Nanobody variants against TdiR

The target was the transcriptional regulatory protein TdiR from Thauera aromatica: MQATKTGNASTVFVVDDEASVRDSLTWLLNSISLDVRTFESAKDFLDADISCTHGCVVLDVRMQNVSGLQLQQALSERGFKLPIIFLSAYGDAQMGAQAVKKGAFDFLQKPYRNQDLLDAVNAALALNREMADKQNEKQKHLDLLATLSQREMEILDKVVAGSSSKEIAKLLGISYKTVEAHRGRIISKLGLKSTGDLMHFVMRGSSHCSDCGRQPLPGSSPCRPAA

The starting nanobody, numbered sequentially rather than by an antibody scheme, was: QVQLVESGGGMVQPGGSLRLSCAASGFTVYGHIMSWVRRAPGKGPEWVSSIGRFSGSKLYADSVKGRFTISRDNAKNTLYLQMNSLKPEDTALYYCAKINFYGGTYETDWGQGTQVTVSS

This is the structural model for those sequences.
Amino acid sequence: MQATKTGNASTVFVVDDEASVRDSLTWLLNSISLDVRTFESAKDFLDADISCTHGCVVLDVRMQNVSGLQLQQALSERGFKLPIIFLSAYGDAQMGAQAVKKGAFDFLQKPYRNQDLLDAVNAALALNREMADKQNEKQKHLDLLATLSQREMEILDKVVAGSSSKEIAKLLGISYKTVEAHRGRIISKLGLKSTGDLMHFVMRGSSHCSDCGRQPLPGSSPCRPAA
Amino acid sequence: QVQLVESGGGMVQPGGSLRLSCAASGFTVYGHIMSWVRRAPGKGPEWVSSIGRFSGSKLYADSVKGRFTISRDNAKNTLYLQMNSLKPEDTALYYCAKINFYGGTYETDWGQGTQVTVSS
Repeated sequence: MQATKTGNASTVFVVDDEASVRDSLTWLLNSISLDVRTFESAKDFLDADISCTHGCVVLDVRMQNVSGLQLQQALSERGFKLPIIFLSAYGDAQMGAQAVKKGAFDFLQKPYRNQDLLDAVNAALALNREMADKQNEKQKHLDLLATLSQREMEILDKVVAGSSSKEIAKLLGISYKTVEAHRGRIISKLGLKSTGDLMHFVMRGSSHCSDCGRQPLPGSSPCRPAA
Repeated sequence: QVQLVESGGGMVQPGGSLRLSCAASGFTVYGHIMSWVRRAPGKGPEWVSSIGRFSGSKLYADSVKGRFTISRDNAKNTLYLQMNSLKPEDTALYYCAKINFYGGTYETDWGQGTQVTVSS
């Protein structure tokens, strides 16, 4: 059972120019308690100017006037982030291939099993929720850092590089006591309990590429080059 | 860690057949879009085929349609490319690829590739 909350509810957007398909998909998705909004054309979807950060799109590859591929391109140019699942009829394989090359979350050729569609939608929603959670955590991290003064940031950088308070005082031309006061304020502003927690805090904010199997540290290359 | 290991390449005469394999570890092939991409000498990467996350829907480039078949064996966690009626134009380094999605963009994990050479 999906939890429904104001502002965080996930929506499945269905874009297909055939009413029978929109109705069938709505019935199917509602049967597992998913909220559905339907659109009969790419233009209607673009005009709605959806800025929702929670959901996914089920999109027919072939539609009149503006194809699903053209819609995908237009959405990408607007910075649209929701995962897109393409539905294609038999014989539309080249359009499906282009959808994959442009970053579709999944594609299904008709006829497809209802369970395969539901699995794709659930996986898309799960990924979307994970990405939204990571963005929220990153924003909270950035907001905390923004409370630090320029001097406090300088001291934080030296601490995470392994410098002692005496070394930092010498490097910055200030007293040991002043460095300790700044360290105390940094710990307080970031909501931490100790200096040891500073390294953990900094590393959490910079390390989140789980799909490539590498933990991206400052200055590291997180992903393999294209072949 | 995600690893993809291709095998099954080799030399074959025109009209021959080969079956490429891609053993995957660190993730399951079921639930991900998996693809074959090739790079011929002096050319950039060319997409060959893809298989959908759950449905197993298959897509092919026009240049290989009817001759190549993508498949997977979820129990062995392995992707396959059956290549029939091979032509000299099919000579390339063939890569297995895992497609990753990141909020409207994607990136790809690649294997090391396996060489296919079609010549008389």

All structures were computed, and every binding outcome came from assessing a predicted interface, not from measurement.

The first variant changed binder isoleucine 33 to alanine and leucine 59 to isoleucine, and was expected to reduce affinity sharply. Ile33 in CDR1 had rested against target Phe107, while framework Leu59 covered target Ala93, Gly96, Ala97 and Phe107. No reliable binding pose emerged. Shortening one side chain and rebranching the other may have disrupted this hydrophobic cluster.

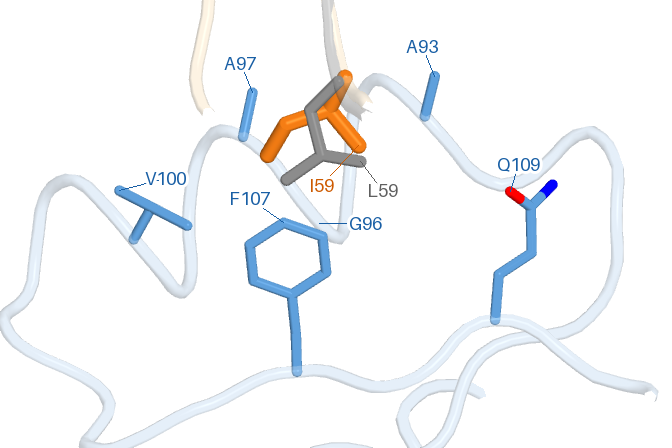
Binder leucine 59 to isoleucine near target Ala93, Ala97 and Phe107, with the old side chain gray, the new one orange and target residues blue. In every panel, a dashed line is a polar contact in that particular model; the description keeps to bonds found in a majority of the models.

Swapping serine 55 to histidine and serine 57 to tyrosine in CDR2 was also predicted to reduce affinity greatly. Ser55 had touched target Leu108 and Asp116, and Ser57 had lain along target strand residues Phe107 to Gln109, hydrogen bonding to the Gln109 backbone. The complex could not be modelled with confidence, perhaps because there was too little room for rings.

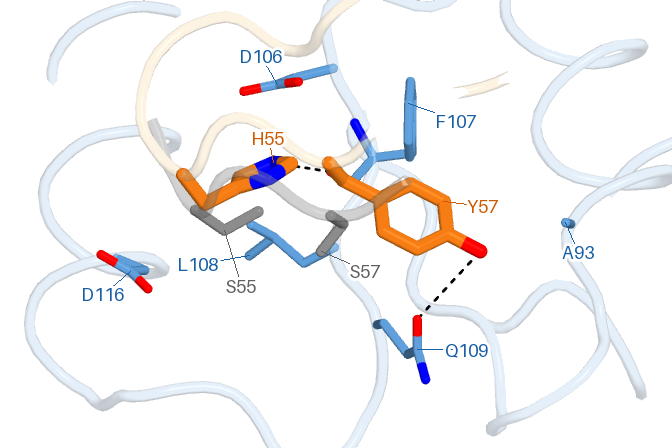
Binder serine 55 to histidine and serine 57 to tyrosine near target Phe107, Leu108, Gln109 and Asp116.

With binder phenylalanine 54 to glycine and tyrosine 102 to leucine, expected affinity fell steeply. Phe54 in CDR2 had contacted target Asp119, Ala120 and Ala123, and Tyr102 in CDR3 had contacted target Met131 and Asp211. Both rings were removed together and no dependable pose remained, so their effects could not be separated.

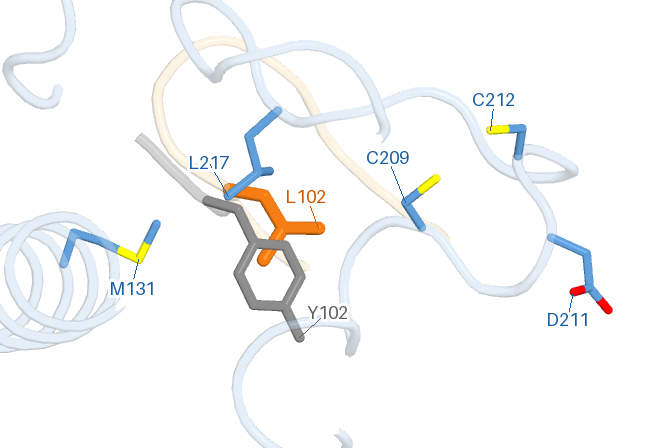
Binder tyrosine 102 to leucine near target Met131 and Asp211.

Pairing binder phenylalanine 54 to glycine with tyrosine 106 to serine likewise gave a large predicted reduction in affinity. Tyr106 in CDR3 had leaned on target Lys101 and Gly103, but the variant could not be placed reliably. The shared swap suggested that Gly54 was poorly tolerated, possibly because it made CDR2 too flexible.

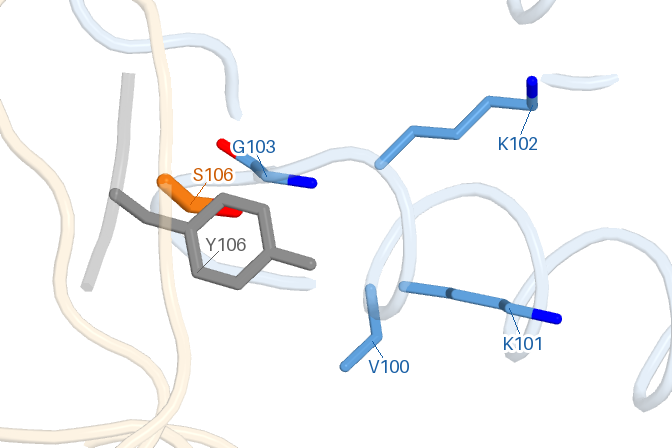
Binder tyrosine 106 to serine near target Lys101 and Gly103.

The single binder swap of phenylalanine 54 to tyrosine left expected affinity about the same. The ring still met target Asp119, Ala120 and Ala123. The pose shifted and added framework contacts with target Lys101 and Pro218 to no evident benefit, so the starting sequence remained the working design.

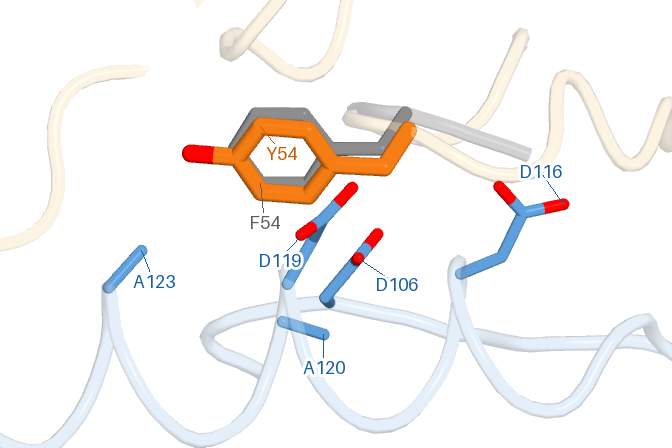
Binder phenylalanine 54 to tyrosine near target Asp119, Ala120 and Ala123.

In CDR3, asparagine 100 to tyrosine together with aspartate 109 to arginine was expected to reduce affinity. Both original residues had only grazed the target. Tyr100 hydrogen bonded to target Arg214, and Arg109 to the backbone of target Asp211 and Cys212. However, Arg109 brought a like charge near Arg214, binder Phe101 lost target Pro83 and Phe105, and binder Leu59 lost target Ala93. These costs may have outweighed the new bonds.

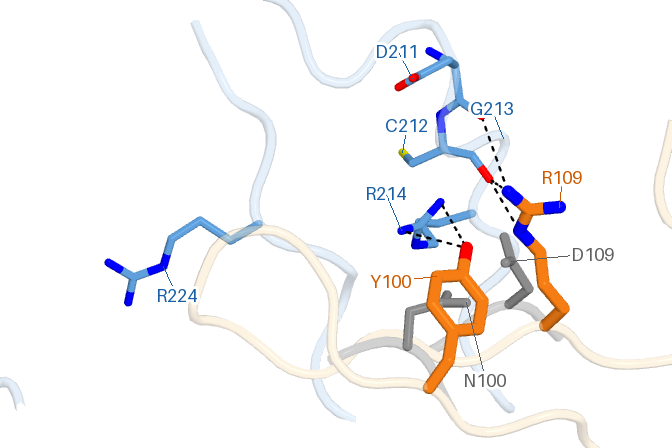
Binder asparagine 100 to tyrosine and aspartate 109 to arginine near target Asp211, Cys212 and Arg214.

Binder glycine 31 to tyrosine, combined with tyrosine 106 to serine, was expected to enhance affinity. Position 31 made no steady target contact before or after. Ser106 replaced the ring's packing on target Lys101 and Gly103 with a hydrogen bond to the Lys101 backbone, an interaction well suited to a short hydroxyl side chain. The pose shifted, bringing binder Ile33 onto target Val100 and binder Trp47 onto target Ala93 and Gln94, while binder Ser55 left target Leu108. Neither swap could be credited alone, and both entered the working design.

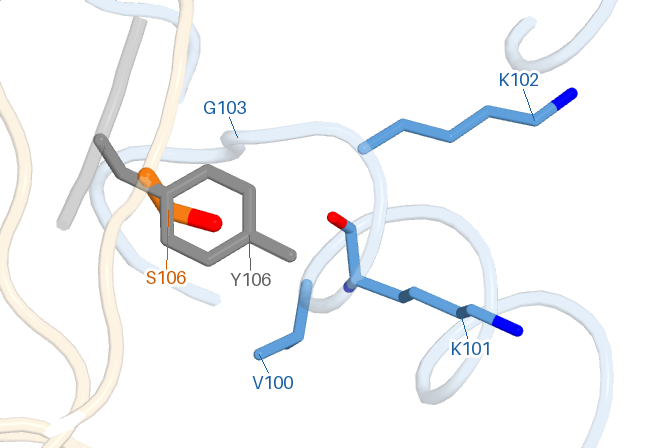
Binder tyrosine 106 to serine near target Val100, Lys101, Lys102 and Gly103.

Changing glycine 52 to serine in CDR2 further enhanced predicted affinity. Glycine had scarcely reached target Asp106 and Phe107, whereas serine sat against the Phe107 ring, plausibly filling a small gap. Binder Trp47 lost its contacts with target Ala93 and Gln94, but the swap was carried forward.

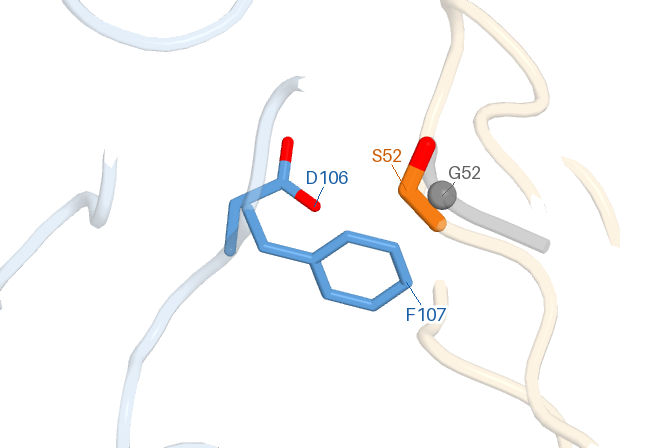
Binder glycine 52 to serine near target Asp106 and Phe107.

A variant with phenylalanine 101 to tyrosine and threonine 105 to aspartate in CDR3 made little difference to expected affinity. Tyr101 kept target Pro83, Gly103, Phe105 and Leu127, gaining Ala104 but losing Met131. Asp105, like the threonine, only brushed the target near Gly103. Neither swap was kept.

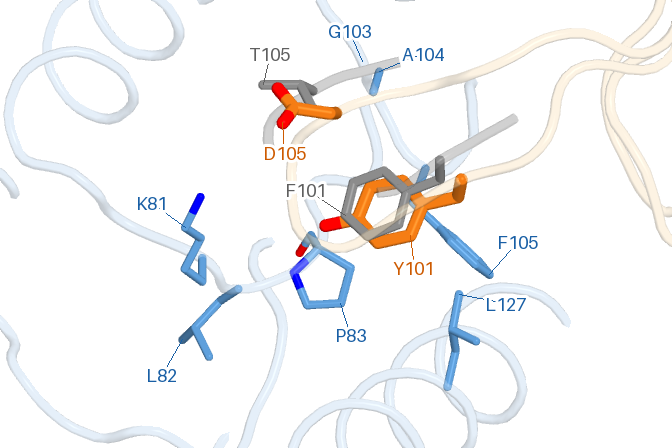
Binder phenylalanine 101 to tyrosine and threonine 105 to aspartate near target Pro83, Gly103, Phe105 and Leu127.

After binder phenylalanine 54 to tyrosine and threonine 105 to glycine, predicted affinity was essentially unchanged. Tyr54 again preserved the contacts with target Asp119, Ala120 and Ala123. Thr105 had hardly engaged target Lys102 and Gly103, so there was probably little to lose. The working design stayed as it was.

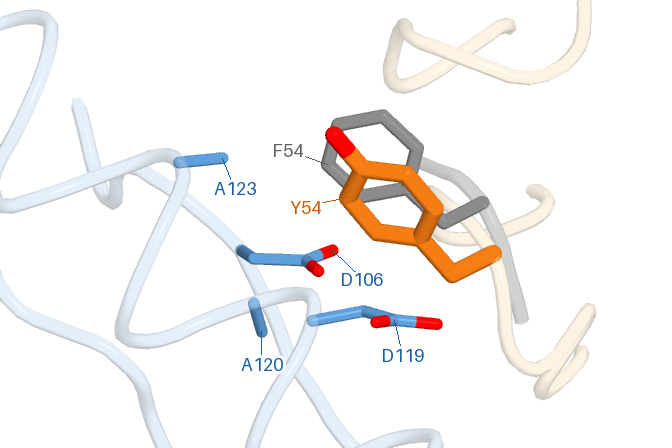
Binder phenylalanine 54 to tyrosine near target Asp106, Asp119, Ala120 and Ala123.

The CDR2 swaps arginine 53 to methionine and phenylalanine 54 to isoleucine were expected to reduce affinity. Met53 retained the packing on target Phe105 and Asp106 and the backbone hydrogen bond to Asp106, but could not donate arginine's hydrogen bond to the Phe105 backbone. Ile54 exchanged target Ala123 for Asp116 and added a backbone hydrogen bond to Asp106. The lost arginine bond was a plausible cause, though it was not isolated, and the variant was set aside.

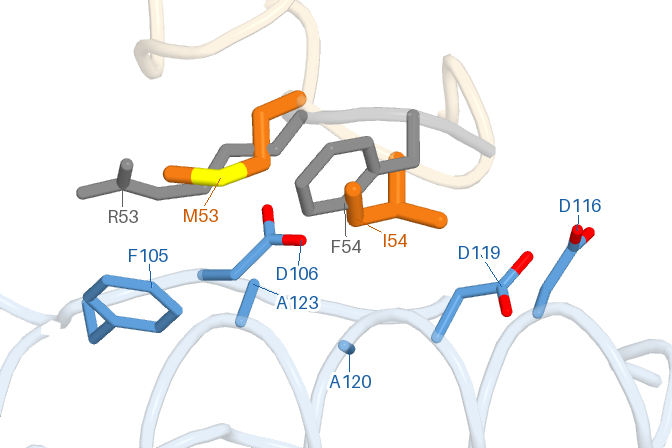
Binder arginine 53 to methionine and phenylalanine 54 to isoleucine near target Phe105, Asp106, Asp116 and Asp119.

Combining binder phenylalanine 54 to arginine with phenylalanine 101 to tyrosine was expected to enhance affinity slightly. Arg54 gave up the ring's packing and only skimmed target Ala123. Tyr101 added target Ala104, this time keeping Met131. Binder Trp47 regained target Ala93 and Gln94, and binder Ser57 met target Leu108. The contacts did not show which swap helped, and both joined the working design.

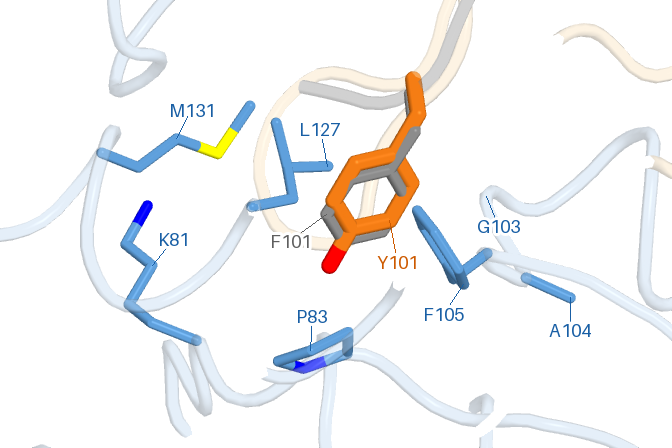
Binder phenylalanine 101 to tyrosine near target Pro83, Ala104, Phe105, Leu127 and Met131.

Swapping tyrosine 102 to leucine and threonine 105 to glycine in CDR3 had no appreciable effect on expected affinity, and neither was retained. Before and after, position 102 made only glancing contact with target Met131, as did position 105 with target Lys102 and Gly103. That Leu102 and Ser106 were both tolerated, albeit in other backgrounds, pointed further to Gly54 as the cause of the earlier losses.

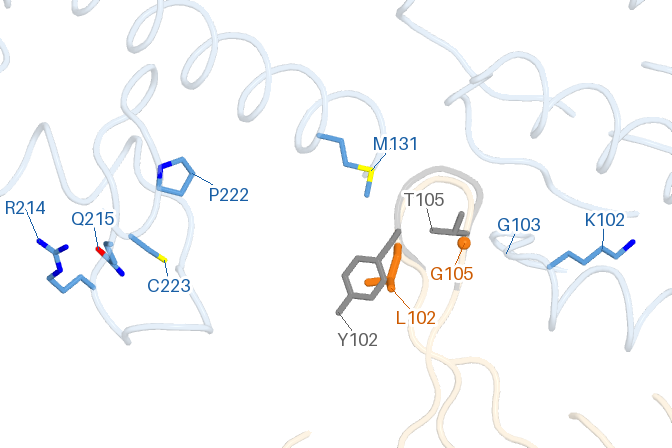
Binder tyrosine 102 to leucine and threonine 105 to glycine near target Lys102, Gly103 and Met131.

With binder serine 52 to glycine and tyrosine 102 to glycine, predicted affinity held roughly steady, and the working design was kept. Gly52 lost the close contact with target Phe107, while position 102 stayed marginal to target Met131. New interactions elsewhere, including a salt bridge from binder Glu107 to target Arg214, may have compensated, or Ser52 may have mattered less in this background.

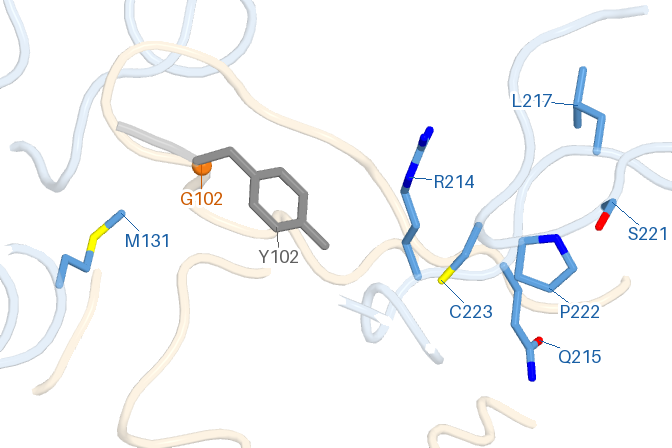
Binder tyrosine 102 to glycine near target Met131, Arg214 and Gln215.

The best design carried Tyr31, Ser52, Arg54, Tyr101 and Ser106. Its interface was confidently modelled, and the swaps together were expected to enhance affinity greatly over the start. Its sequence was: QVQLVESGGGMVQPGGSLRLSCAASGFTVYYHIMSWVRRAPGKGPEWVSSISRRSGSKLYADSVKGRFTISRDNAKNTLYLQMNSLKPEDTALYYCAKINYYGGTSETDWGQGTQVTVSS

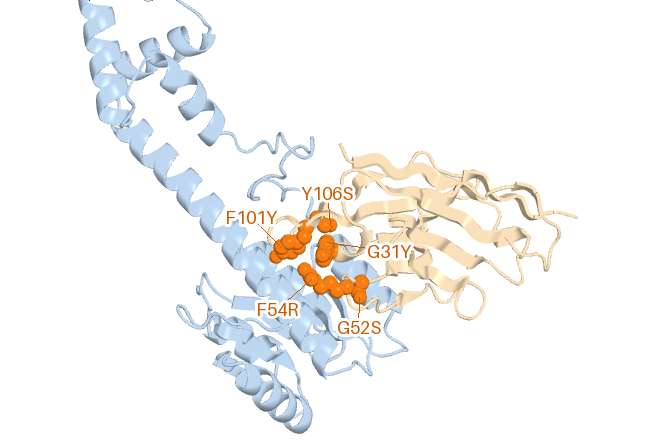
The final complex, with the target pale blue, the binder pale orange and side chains that differ from the start as orange spheres.

Overall, the predictions favored a binder that enclosed target Phe107 and covered the helix from Ala93 to Val100, using hydrophobic Ile33, Trp47, Leu59 and Ile99 alongside small Ser50 and Ser52. They also favored side chains able to hydrogen bond to the target backbone: binder Arg53 to Phe105, Ser57 to Gln109 and Ser106 to Lys101. An aromatic ring at binder position 101 suited the nonpolar patch of target Pro83, Phe105, Leu127 and Met131. Binder positions 102 and 105 were permissive, and position 54 accepted phenylalanine, tyrosine or arginine.

The changes to avoid, each inferred from paired swaps, were glycine at binder position 54, bulky rings at 55 and 57, trimming or reshaping Ile33 and Leu59, removing the hydrogen bond donor at 53, and placing positive charge near target Arg214 at the expense of central packing.